# Designing an antibody Fv against a Dinghuibacter sigma-70-like protein

Target, the sigma-70-like protein from Dinghuibacter: MPDGQLVALLVKGDFAAYGQLIRRHQLLINKLGFVLTGDRKRASELVVATLMVLWTEREKVKDTIPFPCYLLELIVRLHKRNPPYLSDN

Starting Fv, with heavy (HC) and light (LC) chains each numbered sequentially: VH: QVQLQQSGPEVVKPGASVKMSCKASGYTFTDYDMHWVRQKPGQGLDWIGYIDPEEDYTDYDEKFKGKATLTSDTSTSTAYMELSSLRSEDTAVYYCAREGENYPELVTFAYWGQGTLVTVSS VL: DIVMTQSPDSLAVSLGERVTMNCKSSQSLLLPELNVNLLAWYQQKPGQSPKLLIYWGSRRVSGVPDRFSGSGSGTDFTLTISSVQAEDVAVYYCQQFLSRYTFGGGTKLEIK

The two are predicted to dock like this:
């Protein structure tokens, strides 16, 4: 199923479509997390937070750009809100 | 320092409307959603809805559709909630709350205003 | 809608006692792909705004004392206070954020 169809289902709260989008793009989002943070633990935290926000704010997902581009936009936005040196213990 | 300063208490008659404010400081207002939560006297917490001030997007719990209207003014970093057709059962403290900025605390309500008491008195 | 049910409604314990309180959701809150539960715990002391204690079912917010812990997965969750202190007198709320945001009815903790 194309990303566009999965995104349409995700916006309507389809949990299976959410899972498929994650599995399909898992390598990309993990690489982006590491590139942005430079640290494996912080990369994992950023990726999980990004995917959680993807779910909780799924009705805001843009369907006017390719889904990988939306993921990049989202993870970068979240990373900028949480600079590396502001991490908690 | 993130601060959410809410407007003062309101006493209104049944059938009236009230508009309360939540002024944000210490962060970029448009970067975060603003949530609203009701707490009736001696009772628990009810999520009302949220506004995304950047996208001007709103979502509401079903029981507050038609009752609550969320708006914001980005020039003053202020979120607003208007409650219409007030009844005695709408007497409550109304909180604004912002999600956390740290990766692990995102989508949870990490920052809360002090609450606005609305009393609907016949 | 996801219904959140907390139990007990209230409890009273002596200082230093271990306390557990329960939260049950009508649907699983586990995201299997991420292995996280979309559940938070809040503390509301008398006359104060709620305060976030636990996120993702079990993660403690920085600055929250070690005596607070969250556990459970899926539909059944527990907040534990290992040794209750006087300042822990509050109402405790669980909250799901899988689909919008629903709070439980709360558990009131008192010192007897």
């Amino acid at each position: 199923m194309p990303d566009g169809q999965l995104v349409a289902l995700l916006v309507k709260g389809d949990f299976a479509a959410y899972g498929q989008l994650i599995r399909r793009h898992q390598l990309l989002i993990n690489k982006l997390g590491f590139v942005l943070t430079g640290d494996r633990k912080r990369a994992s935290e950023l990726v999980v937070a990004t995917l959680m926000v993807l779910w909780t704010e799924r009705e805001k997902v843009k369907d006017t750009i390719p889904f990988p581009c939306y993921l990049l936009e989202l993870i970068v936005r979240l990373h900028k809100r949480n600079p590396p040196y502001l991490s908690d213990n | 320092q993130v601060q959410l300063q809410q407007s003062g208490p309101e006493v209104v008659k049944p059938g009236a409307s009230v508009k309360m404010s939540c002024k944000a400081s210490g962060y970029t207002f448009t970067d975060y959603d603003m949530h609203w939560v009701r707490q009736k006297p001696g009772q628990g917490l009810d999520w009302i809805g949220y506004i995304d001030p950047e996208e001007d997007y709103t979502d509401y719990d079903e029981k507050f559709k038609g009752k609550a209207t969320l708006t914001s003014d980005t020039s003053t970093s202020t979120a607003y909630m208007e409650l219409s057709s007030l009844r005695s059962e709408d007497t409550a403290v109304y909180y604004c709350a912002r999600e956390g900025e740290n990766y692990p605390e995102l989508v949870t309500f990490a920052y809360w205003g002090q609450g606005t008491l609305v009393t609907v008195s016949s | 809608d996801i219904v959140m049910t907390q139990s007990p409604d209230s409890l009273a314990v002596s200082l230093g006692e271990r306390v557990t309180m329960n939260c049950k959701s009508s649907q699983s809150l586990l995201l299997p792909e991420l292995n996280v539960n979309l559940l938070a715990w809040y503390q509301q002391k008398p006359g104060q705004s709620p305060k976030l204690l636990i996120y993702w079912g079990s993660r403690r917010v920085s600055g929250v004392p070690d005596r607070f812990s969250g556990s459970g997965s899926g539909t059944d969750f527990t907040l534990t206070i290992s040794s209750v202190q006087a300042e822990d007198v509050a109402v405790y709320y669980c909250q799901q954020f899988l689909s919008r945001y629903t709070f439980g009815g709360g558990t009131k903790l008192e010192i007897k």

Every structure and binding effect described here is computed, not measured.

## The heavy-chain loops

Does HC L106N bring about stronger binding than the starting design has?

Result: No, predicted binding weakens sharply. HC Leu106 rests against target Leu78, whereas the variant cannot be placed reliably on the target. A polar amide probably suits this hydrophobic spot poorly.

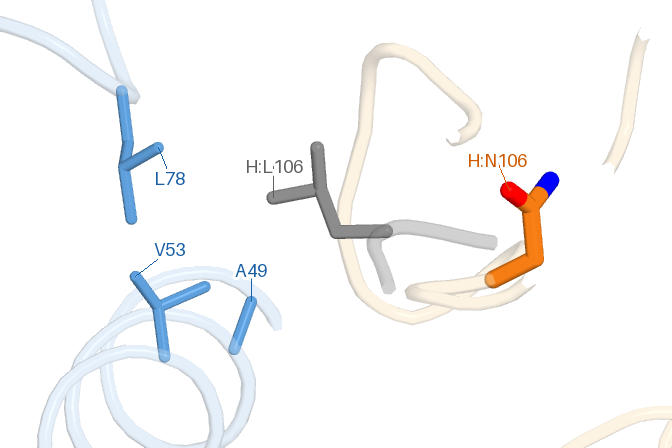
HC L106N overlaid on the earlier pose near target Val53 and Leu78, with the old side chain gray, the new one orange and target residues blue. Each close-up shows one of several predicted models, with close polar atoms joined by dashes; the text counts only contacts that most of the models share.

Would HC D52I, HC D59E and LC F97Y together count as affinity-maturing?

Result: No, they erode predicted affinity. Originally, HC Asp52 forms a salt bridge with target Lys60, HC Asp59 lies near the like-charged target Glu59, and LC Phe97 grazes target Met52 and Thr56. Removing the bridging charge may hurt, but the variant's placement is uncertain and the mutations cannot be separated.

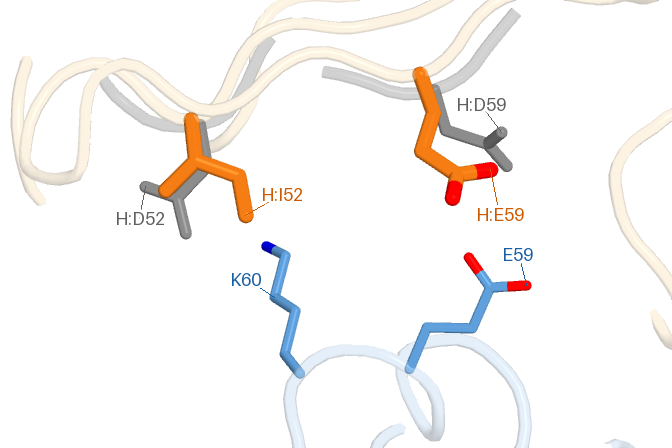
HC D59E and D52I overlaid on the earlier pose, beside target Glu59 and Lys60.

Is the HC D52E variant a stronger or weaker binder than the starting design?

Result: Weaker, by prediction. No dependable complex emerges. Glutamate keeps the charge but adds a methylene, so pairing with target Lys60 may depend on aspartate's shorter reach.

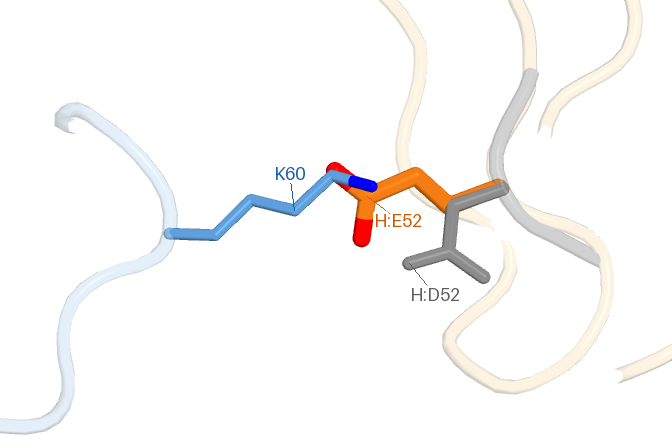
HC D52E overlaid on the earlier pose, beside target Lys60.

Does HC Y103M strengthen binding over the starting design?

Result: No, modelled binding weakens. In CDR-H3, HC Tyr103 lies against target Glu45, Leu46, Ala49 and Asn82, with a backbone hydrogen bond to the last. The variant's position is unresolved, but flexible methionine plausibly cannot replace the broad, rigid ring.

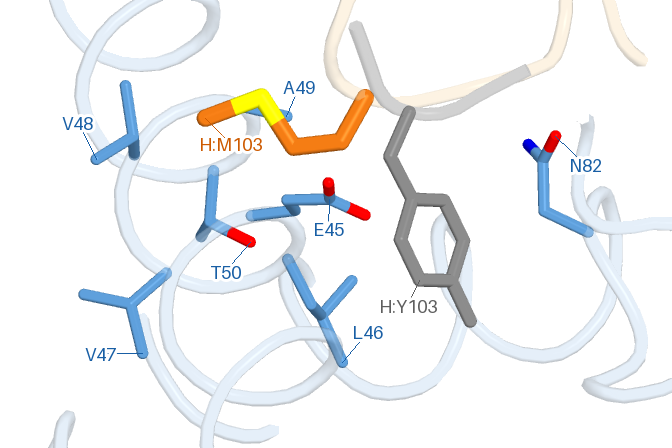
HC Y103M overlaid on the earlier pose, near target Glu45, Leu46, Ala49 and Asn82.

## The hydrophobic face and its neighbors

Would LC V36I be considered an affinity-maturing mutation?

Result: No, computed affinity falls. LC Val36 in CDR-L1 only brushes target Val48 and Met52. The variant has no trustworthy placement, and these slight contacts do not explain the loss.

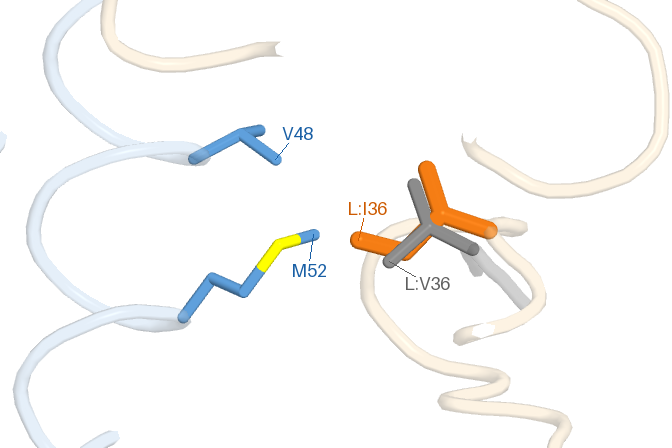
LC V36I overlaid on the earlier pose, near target Val48 and Met52.

Is the LC L98F variant a stronger or weaker binder than the starting design?

Result: Stronger, by prediction, making it the best design so far. In CDR-L3, LC Phe98 keeps leucine's contact and backbone hydrogen bond with target Trp55, and also reaches target Phe15. The larger ring probably fills this aromatic patch better.

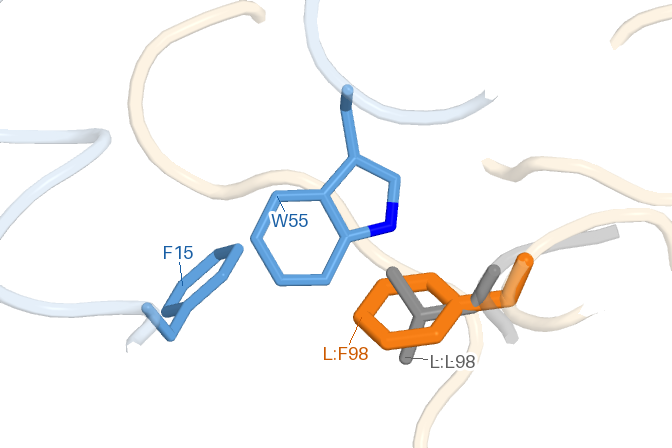
LC L98F with target Phe15 and Trp55.

Do HC Y50F, HC Y103N and LC L30E bring about stronger binding than the best design so far has?

Result: No, predicted binding is much weaker. Beforehand, HC Tyr50 contacts target Lys60, LC Leu30 skims target Phe15, and HC Tyr103 adds a hydrogen bond with target His79 to its broad packing. Losing that last ring is a likely cause, though it is not isolated and the variant cannot be positioned reliably.

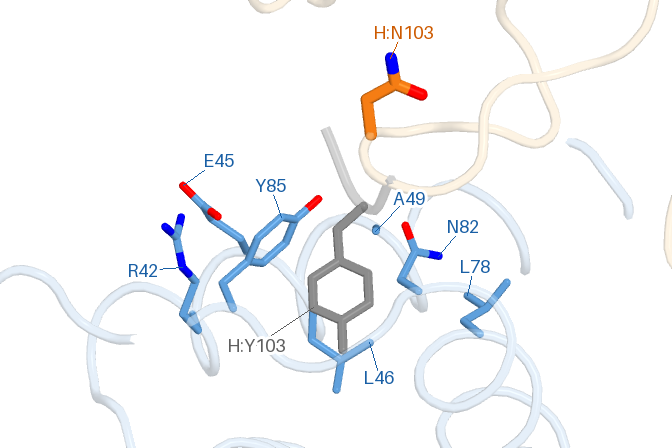
HC Y103N overlaid on the earlier pose, near target Glu45, Leu46, Ala49 and Asn82.

Would HC V107N count as affinity-maturing?

Result: Yes, it matures predicted affinity and is carried forward. HC Val107 touches target Met52, while asparagine hydrogen-bonds to target Thr56 and Glu57; LC Leu31 also gains contact with target Met52. The amide seems to find polar partners that valine cannot use.

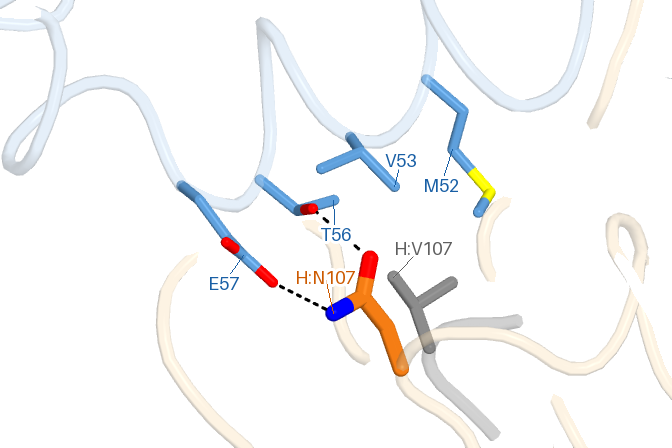
HC V107N with target Met52, Val53, Thr56 and Glu57.

Is the variant with HC Y32F and HC L106V a stronger or weaker binder than the best design so far?

Result: Stronger in the model, and both mutations are kept. HC Phe32 retains contact with target Arg81, and HC Val106 adds target Met52 to leucine's partners, Val53 and Leu78. Nearby, HC Glu101 replaces HC Asp31 in packing against target Arg81, and LC Phe97 settles against target Met52. The compact valine may seat the loop better, but neither mutation is tested alone.

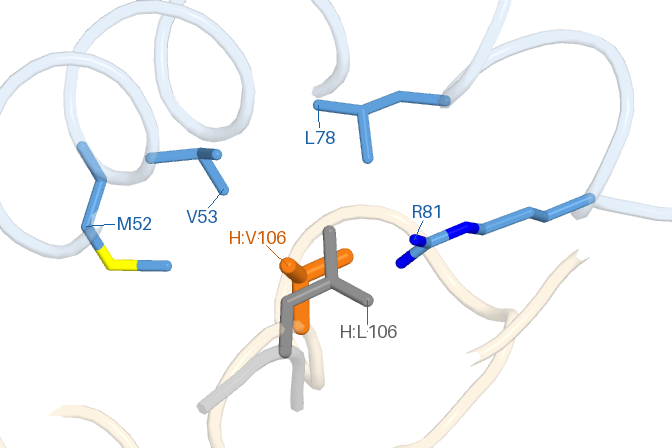
HC L106V with target Met52, Val53, Leu78 and Arg81.

Do LC P32S, LC E33Q and LC S99N strengthen binding over the best design so far?

Result: Yes, stronger binding is predicted, and all three are carried forward. LC Ser32 gives up proline's contact with target Phe15, but LC Gln33 now touches that residue and hydrogen-bonds to its backbone, while staying against target Tyr18 and Ile22. LC Asn99 hydrogen-bonds to target Arg58, which serine hardly reaches. These bonds may account for the joint gain.

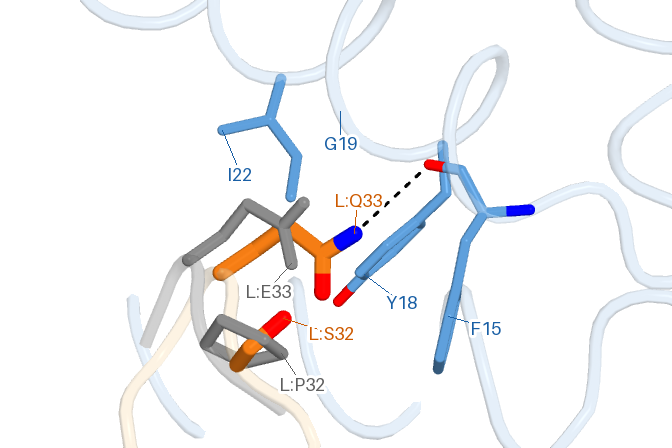
LC E33Q and P32S with target Phe15, Tyr18, Gly19 and Ile22.

## CDR-H3 and the charged patch around target Lys60

Would HC Y57N with HC Y103S be considered affinity-maturing?

Result: No, predicted affinity erodes severely. HC Asn57 loses tyrosine's contact with target Lys60. HC Ser103 hydrogen-bonds to target Asn82 but lacks the ring's packing and its hydrogen bonds to target Arg42 and His79. Both smaller side chains probably leave useful surface uncovered.

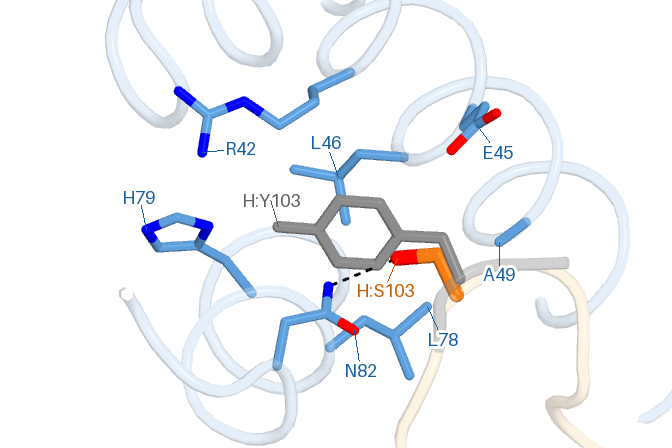
HC Y103S with target Arg42, Glu45, Leu46, His79 and Asn82.

Is the HC Y57F variant a stronger or weaker binder than the best design so far?

Result: Neither; it is predicted to be about on par and is not kept. HC Phe57 still lies against target Lys60 and also meets target Glu59, suggesting that the hydroxyl is dispensable here.

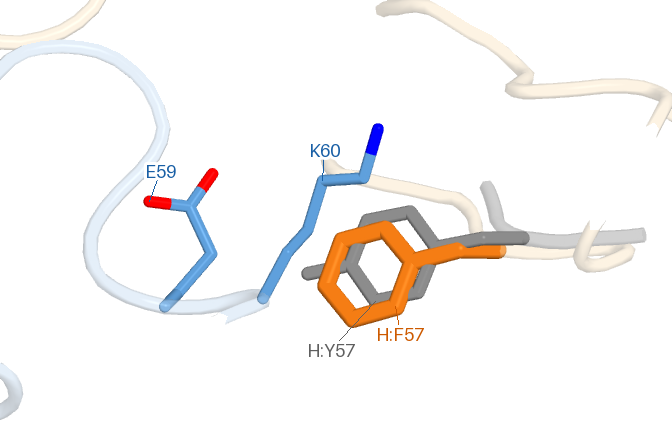
HC Y57F with target Glu59 and Lys60.

Do HC E99M and HC V106L bring about stronger binding than the best design so far has?

Result: No, computed binding weakens. HC Glu99 sits near the like-charged target Glu57 but forms a salt bridge with target Arg81; methionine makes no lasting contact. Restoring HC Leu106 trades target Met52 for Leu78. Either the missing bridge or the bulkier side chain could be responsible.

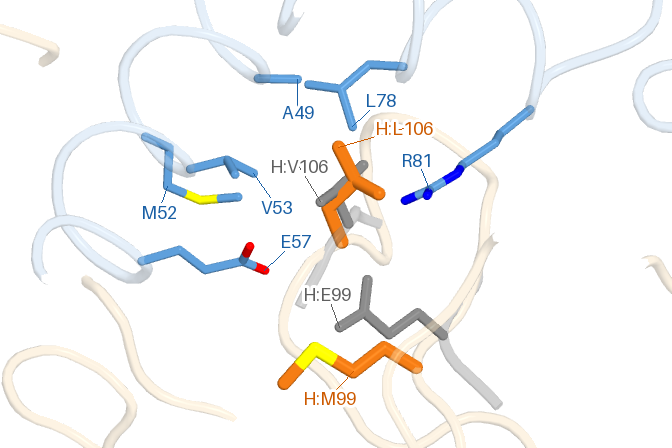
HC V106L and E99M with target Met52, Val53, Glu57, Leu78 and Arg81.

Would HC E54K, HC Y103I and LC F97L together mature affinity?

Result: No, predicted affinity drops steeply. The variant has no reliable binding geometry. It removes the ring of HC Tyr103, shrinks LC Phe97 beside target Met52, and puts a positive charge where HC Glu54 grazes target Arg77. Each could contribute.

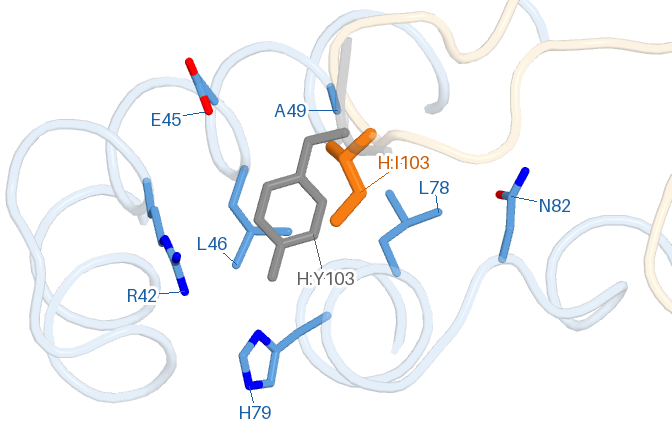
HC Y103I with target Arg42, Glu45, Leu46, His79 and Asn82.

Is the variant with HC Y103N and LC L31W a stronger or weaker binder than the best design so far?

Result: Far weaker, by prediction. HC Asn103 touches target Glu45, Leu46 and Ala49 but loses the hydrogen bonds to target Arg42 and His79. LC Trp31 gains a hydrogen bond to target Tyr18 yet gives up leucine's contact with target Trp55, and neighboring LC Gln33 and LC Leu34 lose interactions. Crowding in CDR-L1 may compound the missing tyrosine.

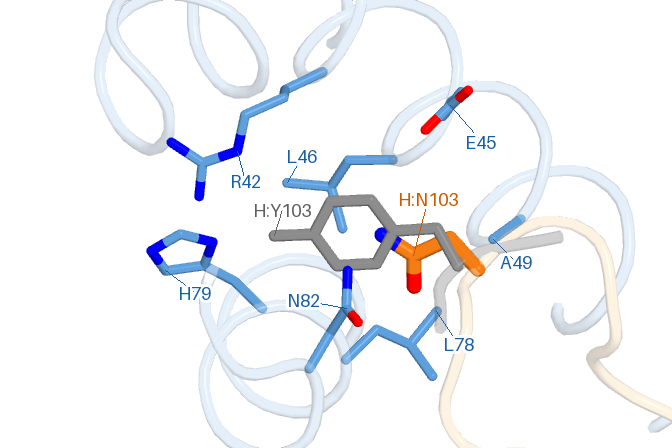
HC Y103N with target Arg42, Glu45, Leu46, Ala49 and His79.

## CDR-L2 and the interface rim

Does LC S62G strengthen binding over the best design so far?

Result: No, predicted binding is about the same, and the mutation is not kept. Neither serine nor glycine at this CDR-L2 position engages the target consistently, which probably explains the indifference.

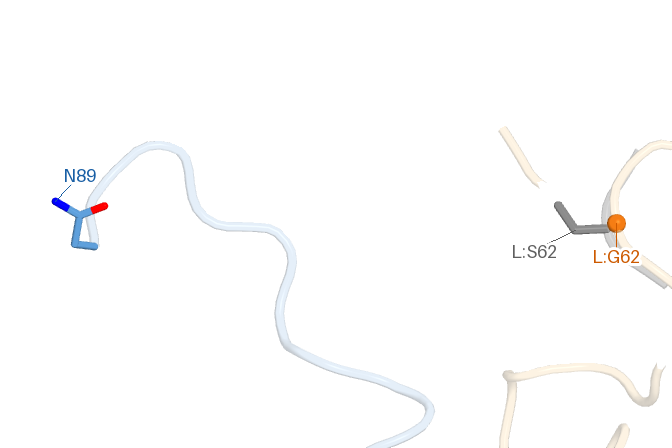
LC S62G with target Asn89.

Would HC Y57L, LC L34I and LC S62G together count as affinity-maturing?

Result: No, modelled affinity stays flat, and none is kept. LC Ile34 preserves leucine's contacts with target Leu51 and Met52, and LC Gly62 stays unengaged. HC Leu57 scarcely reaches target Lys60, but HC Tyr50 now contacts it and hydrogen-bonds to target Glu59, perhaps compensating.

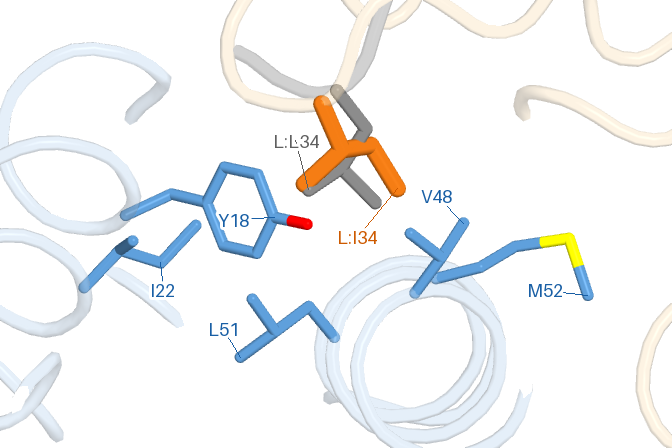
LC L34I with target Tyr18, Ile22, Val48, Leu51 and Met52.

Is the LC S62R variant a stronger or weaker binder than the best design so far?

Result: Neither; predicted binding is comparable, so serine stays. Arginine reaches target Asn89, while LC Gln33 loses its hydrogen bond to the backbone of target Phe15. The effects may cancel, or both may be small.

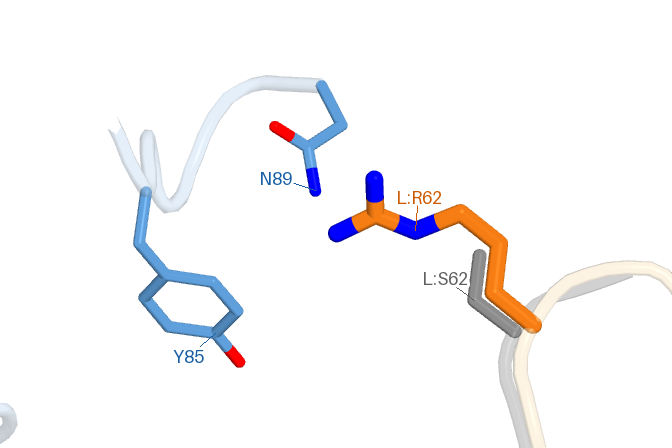
LC S62R with target Tyr85 and Asn89.

## The whole interface

The best design overall carries HC Y32F, L106V and V107N with LC P32S, E33Q, L98F and S99N. It is predicted to bind far better than the starting design, with a confidently modelled interface.

Final sequence: VH: QVQLQQSGPEVVKPGASVKMSCKASGYTFTDFDMHWVRQKPGQGLDWIGYIDPEEDYTDYDEKFKGKATLTSDTSTSTAYMELSSLRSEDTAVYYCAREGENYPEVNTFAYWGQGTLVTVSS VL: DIVMTQSPDSLAVSLGERVTMNCKSSQSLLLSQLNVNLLAWYQQKPGQSPKLLIYWGSRRVSGVPDRFSGSGSGTDFTLTISSVQAEDVAVYYCQQFFNRYTFGGGTKLEIK

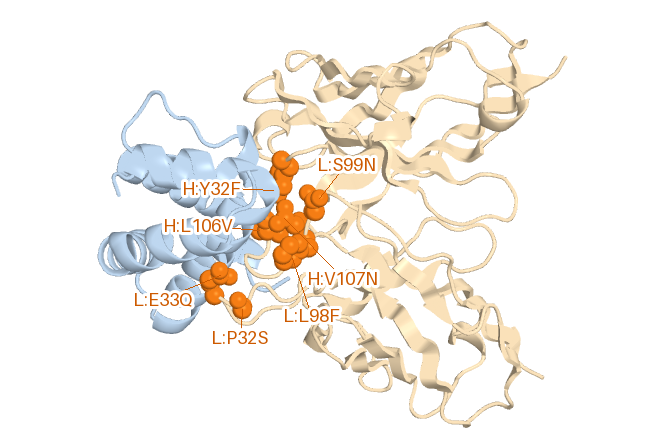
The final complex, with the target pale blue, the binder pale orange and side chains that differ from the start as orange spheres.

On the light chain, the predictions favor an aromatic LC Phe98 against target Phe15 and Trp55, and hydrophobic cover for target Met52 from LC Leu31, Leu34, Leu38, Trp56 and Phe97. They also favor amides where polar partners are within reach: HC Asn107 by target Thr56 and, though tested only within a group, LC Gln33 and LC Asn99.

On the heavy chain, they favor HC Tyr103 spanning target Arg42, Glu45, Leu46, His79 and Asn82, and a compact hydrophobic residue at HC 106. Acidic HC Asp52 and HC Glu55 pair with target Lys60 and Arg77, as HC Glu99 does with target Arg81.

The predictions argue against replacing HC Tyr103 or HC Asp52, since every variant that does so fares worse, and against asparagine at HC 106 or isoleucine at LC 36. The hydroxyl of HC Tyr57 and the side chain at LC 62 appear to matter little.